# A minibinder at the surface of a fatty acid-binding protein

The target was the liver-like fatty acid-binding protein of Liolophura japonica.

Target sequence: MDKFVGKWEQTATENMENYLKATDVPESDIKKALELLGSGLHETIEISGNDVTITESGNTSSNQQVKKGTLGQEVDFTYHSGQTCKLLFSLEGGDLVETTKGKHTTRVVRKVDGNTMTHLLTAGNVTATRTFKKP

Starting binder sequence: SEEEEDEEELEEAEKIAEAFMRALREARRNGNRDALRALLELLIQFKDLKDEFFERNPGGNNDDLATYFDDAFDYMFEEFFFALEDFLAANQ

Backbone model:
Amino acid sequence: MDKFVGKWEQTATENMENYLKATDVPESDIKKALELLGSGLHETIEISGNDVTITESGNTSSNQQVKKGTLGQEVDFTYHSGQTCKLLFSLEGGDLVETTKGKHTTRVVRKVDGNTMTHLLTAGNVTATRTFKKP
Amino acid sequence: SEEEEDEEELEEAEKIAEAFMRALREARRNGNRDALRALLELLIQFKDLKDEFFERNPGGNNDDLATYFDDAFDYMFEEFFFALEDFLAANQ
């Protein structure tokens, strides 16, 4: 669990194009969006016992999304839109797994290797990878 | 002059940011694909203005405008990312 703790800076993404295509935006906008999505995001992970807090933020502290849960326990989570889901944090083979169950199920597998963390995001038939480094 | 151009860019940037905030309220209310698309288009337009400003003002010579562009863009980008996540959770 300690390997996940800290502040992580996003440095790359892969296969985010498939997510953006689902929004039905023009191909030229997809290219621009991919360039933007590759950097400028941070994730802070705090762990106390079985309590997990994951904060997504940009370069400013005024705008952030916080997910908080206890390993193995489903909790309610509300997105910025007001939509709700069930949030579950779990450990699978040493990886930190985040599952959200709303209208559909989304799964994020966090794997740490040294100072690199990867997210494997799965939603339906679509997968994407976000890569993070410790500053 | 560069001062007049900076003022025109600021006025245009503020109009884009205002339009972005309207689209953001729509996206939050409905999870609307059209609103999400509008957010992305406005974010890209704002980024283009920001890049033009920094091209003319290398090294951030106009600290107040440079701070505005950086902070506003970071805010808009973060909100777009969160809106995208919300849309995907609702519409997969």
């Amino acid at each position: 669990m300690d390997k996940f703790v800290g502040k992580w800076e996003q440095t790359a993404t892969e296969n985010m194009e498939n997510y953006l295509k689902a929004t039905d935006v023009p191909e030229s906008d997809i290219k621009k969006a991919l360039e933007l999505l590759g950097s400028g995001l941070h994730e802070t992970i705090e762990i106390s016992g079985n309590d997990v807090t994951i904060t997504e933020s940009g370069n400013t502290s005024s705008n952030q999304q916080v997910k908080k849960g206890t390993l193995g326990q489903e909790v309610d989570f509300t997105y910025h839109s007001g939509q709700t889901c069930k949030l579950l944090f779990s450990l699978e083979g040493g990886d930190l797994v985040e599952t959200t169950k709303g209208k559909h199920t989304t799964r994020v597998v966090r794997k740490v290797d040294g100072n690199t963390m990867t997210h494997l995001l799965t939603a339906g038939n679509v997968t994407a990878t976000r890569t993070f480094k410790k500053p | 002059s560069e001062e007049e151009e900076d003022e025109e860019e600021l006025e245009e940037a503020e109009k884009i940011a205002e339009a972005f905030m309207r689209a953001l309220r729509e996206a939050r209310r409905n999870g609307n694909r059209d609103a999400l698309r509008a957010l992305l288009e406005l974010l890209i337009q704002f980024k283009d203005l920001k890049d033009e400003f920094f091209e003319r003002n290398p090294g951030g010579n106009n600290d107040d405008l440079a701070t505005y562009f950086d902070d506003a863009f970071d805010y808009m980008f973060e909100e777009f990312f969160f809106a995208l996540e919300d849309f995907l959770a609702a519409n997969q």

All structures and outcomes here were computed, with each effect judged by comparing predicted interfaces rather than by measurement.

## Along the binder's third helix

The first round made the mutation D71R in the binder's third helix, where the aspartate only grazed target T60. Incorporating D71R was predicted to leave affinity about the same. The arginine found no lasting partner on the target, so reversing the charge apparently mattered little. The starting design remained the current lead.

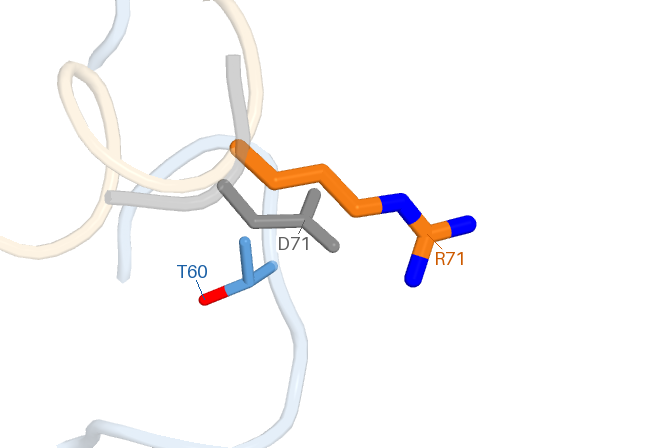
D71R near target T60, with the old side chain in gray, the new one in orange and target residues in blue. These views use one predicted model apiece and draw its polar contacts as dashes; the description keeps to bonds found in a majority of the models.

Next came D86Q. Binder D86 lay against target Y79 and S81, hydrogen bonding to both the side chain and backbone of S81. Relative to the current lead, D86Q was expected to bind about equally well. The glutamine stayed against Y79 and hydrogen bonded to target S81 and Q83, probably trading one polar arrangement for an equivalent one. It was not kept.

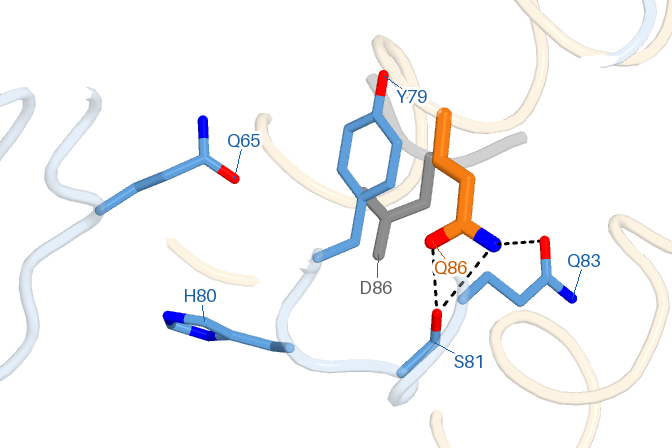
D86Q among target Q65, Y79, H80, S81 and Q83.

E85D shortened the neighboring binder residue, a glutamate that hydrogen bonded to target Q65. Predicted binding, given E85D, rose. The aspartate retained that bond and added a salt bridge to target K67, while binder D86 gained a hydrogen bond to target Q83. Being one methylene shorter may have placed the carboxylate where it could serve both Q65 and K67. This design became the current lead.

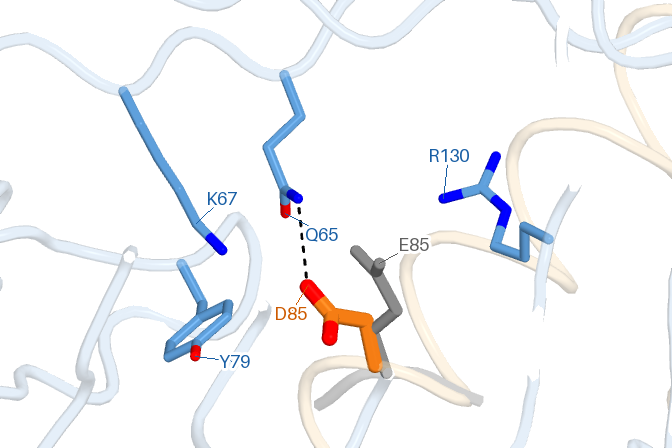
E85D with target Q65, K67, Y79 and R130.

## The strands and loop around target N63

F82W enlarged a binder ring that nestled among target E56, N63, Q64, Q65 and H80. Introducing it brought a decline in modelled binding. The tryptophan kept only E56 and H80 as partners, and binder D85 lost its links to Q65 and K67. The larger ring probably fitted poorly and disturbed the polar contacts one helical turn away. The mutation was dropped.

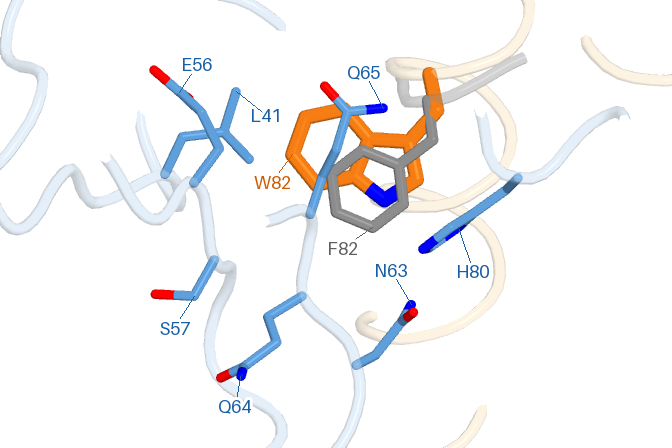
F82W with target E56, N63, Q64, Q65 and H80.

The following round tried E78H. Binder E78 rested against target G58 and N63 and hydrogen bonded to the backbone of target N59. Incorporating E78H was predicted to reduce affinity, and it was discarded. The complex could not be modelled reliably, which left the cause uncertain, although a rigid, polar ring may have suited this close approach to the target backbone poorly.

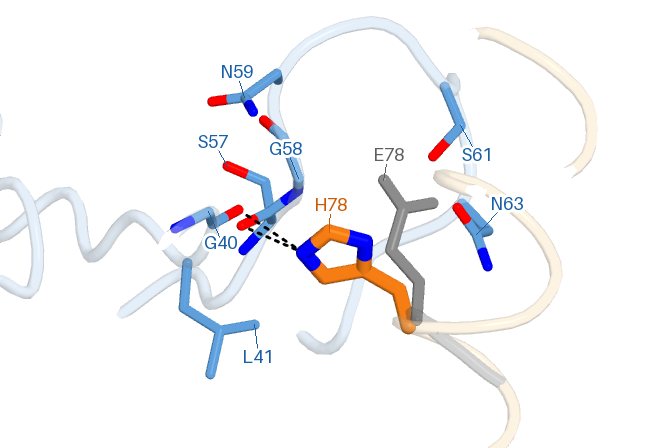
E78H near target S57, G58, N59 and N63.

F82Q returned to the binder phenylalanine lying between target E56, H80 and the stretch from N63 to Q65. Relative to the current lead, this variant was expected to bind far worse, and it too was set aside. Its placement on the target was uncertain. Taken with F82W, the result suggested that the site needed a flat, nonpolar ring of about phenylalanine's size, despite its polar lining.

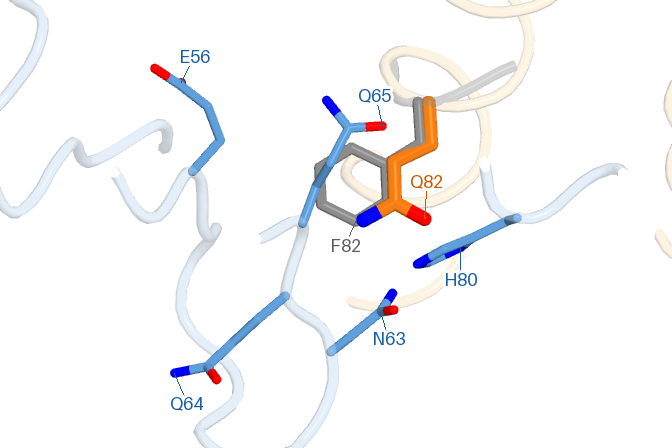
F82Q, overlaid on the current lead's pose, with target E56, N63, Q64, Q65 and H80.

## The target helix bearing K32 and L36

F77V altered a third-helix residue of the binder that sat against target L36, L37, G40 and L41. Predicted binding, given F77V, dropped sharply, and no dependable arrangement of the complex emerged. Valine is nonpolar but short, and probably could not span this leucine-rich patch. F77 was retained.

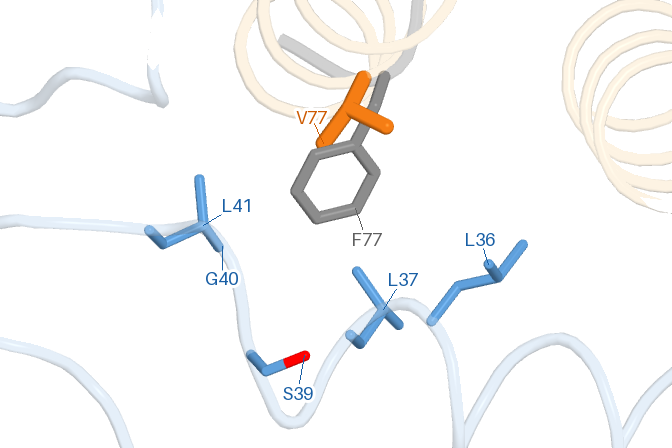
F77V, overlaid on the current lead's pose, with target L36, L37, G40 and L41.

In the binder's second helix, D48Q neutralized an aspartate that formed a salt bridge with target K32. Introducing it produced a decline in computed binding, so it was not adopted. Loss of the charge pair was a plausible cause, but the modelled complex was too uncertain to confirm this.

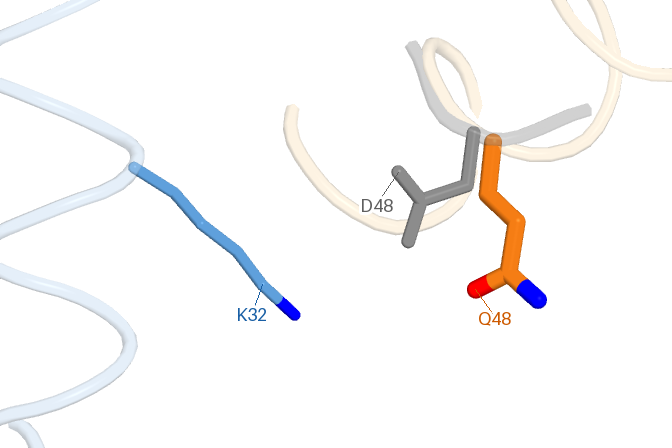
D48Q opposite target K32.

I44R+F77L changed two binder residues together. I44, in the second helix, touched target D29 and K32, while F77 covered target L36, L37, G40 and L41. Incorporating the pair was predicted to reduce affinity greatly, and neither was kept. The binder again had no reliable placement. Arginine may have been repelled by K32, and leucine may have underfilled the patch as valine seemed to, but the two effects could not be separated.

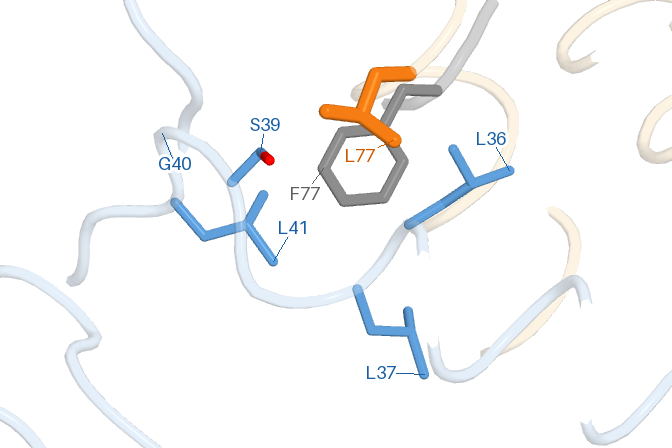
F77L, from the I44R+F77L variant, with target L36, L37, G40 and L41.

## The surface around target Y79 and Y19

Near the end of the binder's third helix, A90F replaced an alanine that made only glancing contact with target Q83, K103 and H104. Relative to the current lead, A90F was expected to bind better. The new ring settled against target Y79, Q83, T84, C85 and G102, and binder A89 gained a backbone-to-backbone hydrogen bond with K103. The phenylalanine probably buried surface that alanine could not reach. The salt bridge from binder D48 to target K32 disappeared in this model, suggesting that it was not indispensable. The variant became the current lead.

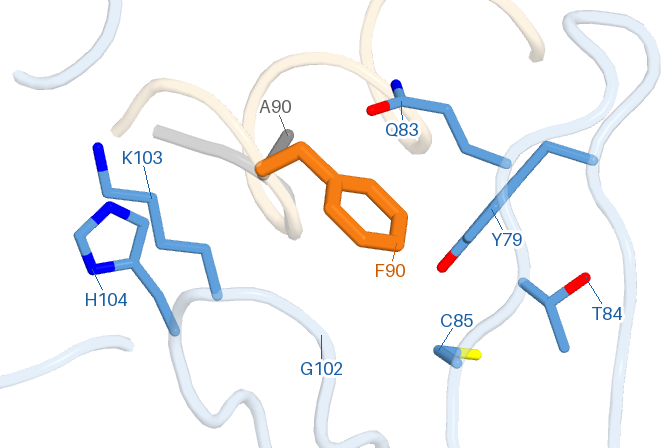
A90F with target Y79, Q83, T84, C85 and G102.

Y75R+D86A followed. Binder Y75 leaned on target N63, and binder D86 touched target Y79 while hydrogen bonding to S81 and Q83. Predicted binding, given both mutations, stayed about level. The arginine merely brushed target T60 and N63, and the alanine kept the Y79 contact without the hydrogen bonds. Those interactions may have contributed little, or their loss may have been offset by others, including the restored bridge from binder D48 to target K32. The lead was unchanged.

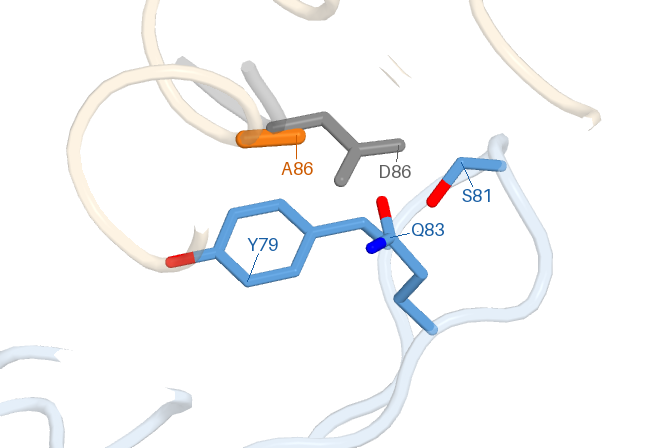
D86A, from the Y75R+D86A variant, with target Y79, S81 and Q83.

L88P placed a proline where a binder leucine had touched target Y19. Introducing it gave no real shift in modelled binding. The proline kept that contact and also reached target T106. Proline usually disrupts a helix, but so near the end of the chain any distortion may have cost little. It was not carried forward.

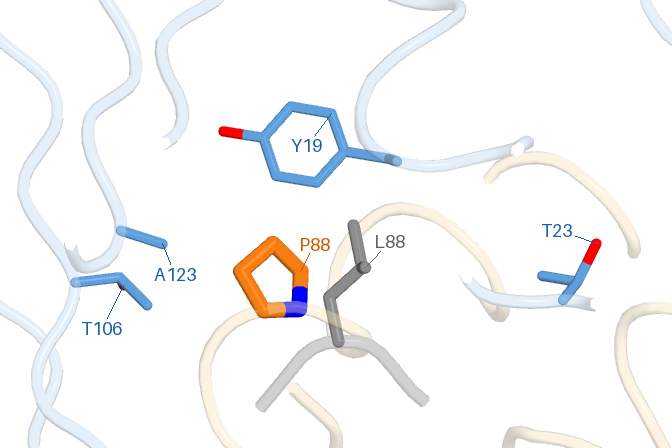
L88P with target Y19, T23, T106 and A123.

## The target loop from G58 to S61

D74T changed a third-helix aspartate of the binder that, in the current lead, lay against target T60. Incorporating D74T was predicted not to alter affinity appreciably. The threonine touched target G58 and N59 instead, apparently exchanging one modest loop contact for another. D74 stayed.

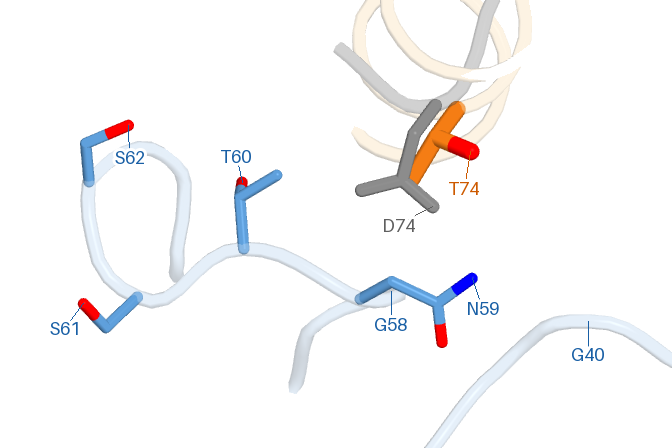
D74T beside target G58, N59, T60 and S61.

The next round combined D71R+E78L. Binder D71 still only skimmed target T60, while binder E78 lay against target S57, G58 and N63 and hydrogen bonded to the backbone of G58. Relative to the current lead, the pair was expected to bind far better, and it became the new lead.

The leucine kept the same neighbors without the hydrogen bond, and the arginine now rested on T60. New hydrogen bonds joined the backbone of binder D70 to T60, and binder D74 to the backbone of target S61. Leucine could plausibly cover this surface without the cost of stripping water from a carboxylate or a polar histidine ring. The neutral result for D71R alone also pointed toward position 78, but it came from an earlier design and E78L was never tried alone, so the gain belonged to the pair.

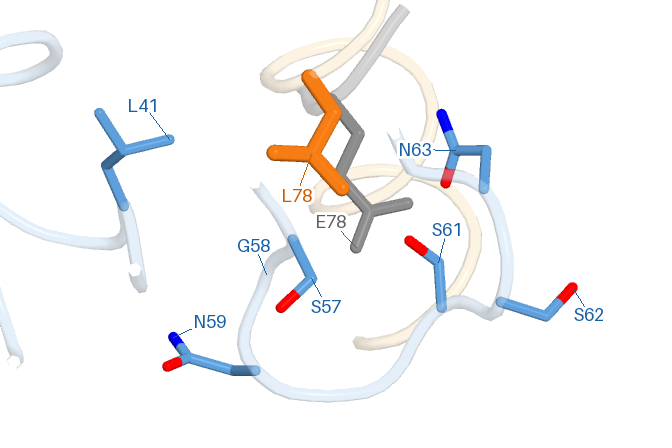
E78L, from the D71R+E78L variant, with target S57, G58, N59 and N63.

## The patch between target Y79 and H104

D86A was then tried by itself, removing the binder carboxylate that sat beside target Y79 and hydrogen bonded to S81 and Q83. Predicted binding, given D86A, held roughly steady. The alanine retained only the Y79 contact. As with the earlier changes here, the hydrogen bonds seemed to add little, perhaps because water could satisfy the same groups. The lead kept D86.

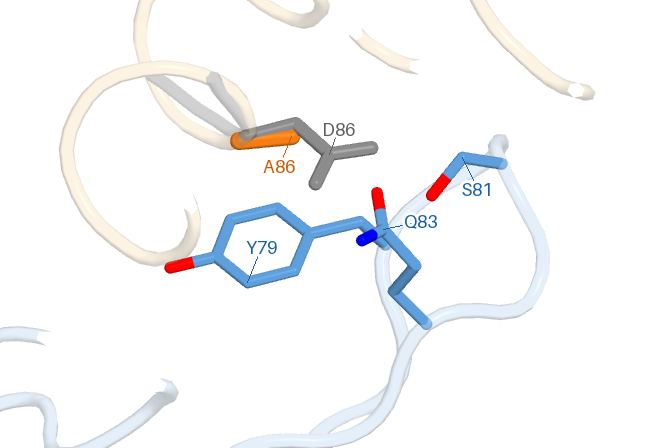
D86A with target Y79, S81 and Q83.

F54K+A89V paired mutations in the binder's second and third helices. F54 had no persistent contact with the target, whereas A89 touched target Y79 and formed backbone-to-backbone hydrogen bonds with K103 and H104. Introducing the pair brought no clear shift in computed binding. The lysine also stayed clear of the target, and the valine preserved the backbone bonds while exchanging Y79 for target T106. Because those bonds involve the main chain, either small side chain could probably support them. Neither mutation was kept.

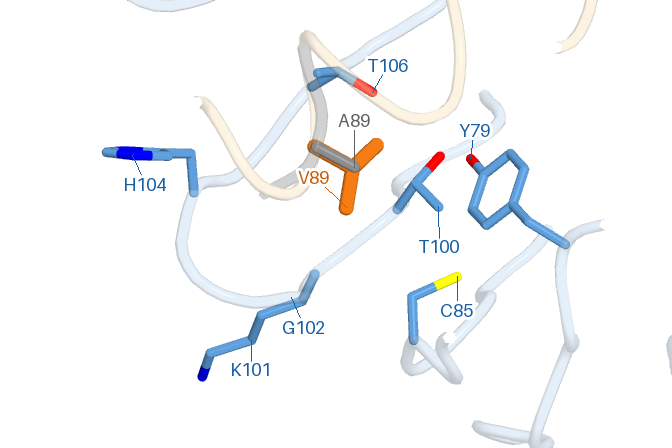
A89V, from the F54K+A89V variant, with target Y79, G102, H104 and T106.

## What the target wanted from a binder

The best design carried D71R+E78L+E85D+A90F, all in the third helix. Its interface was modelled with confidence, and it was predicted to bind far better than the starting design.

Final binder sequence: SEEEEDEEELEEAEKIAEAFMRALREARRNGNRDALRALLELLIQFKDLKDEFFERNPGGNNDDLATYFDRAFDYMFLEFFFALDDFLAFNQ

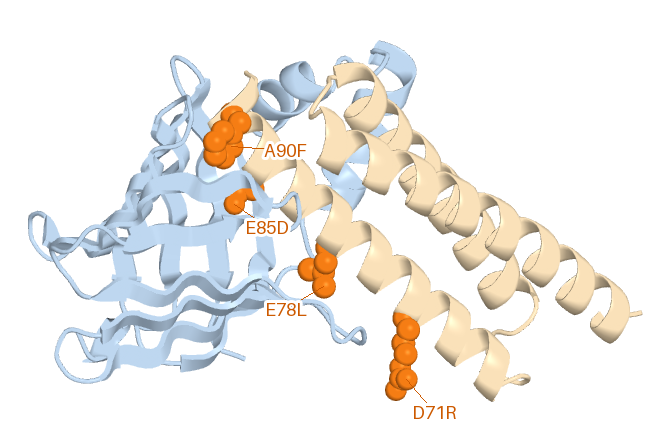
The final complex, with the target in pale blue, the binder in pale orange and side chains that differ from the start as orange spheres.

The predictions favored a row of well-fitted nonpolar side chains along the binder's third helix. Phenylalanine was preferred at position 77 against target L36, L37 and L41, at 82 among target E56, Q65 and H80, and at 90 beside target Y79 and C85. Leucine at 78, against target S57, G58 and N63, was favored together with arginine at 71 on target T60.

Charge was favored where it met a complementary partner: aspartate at binder position 85 for target Q65 and K67 and, less certainly, at 48 for target K32. Binder positions 54, 74, 75, 86, 88 and 89 tolerated the substitutions tried, some only in pairs, with no predicted gain.

The changes to avoid, according to the predictions, were valine at binder position 77, the I44R+F77L combination, histidine at 78, glutamine at 48, and either a bulkier ring or a polar amide at 82.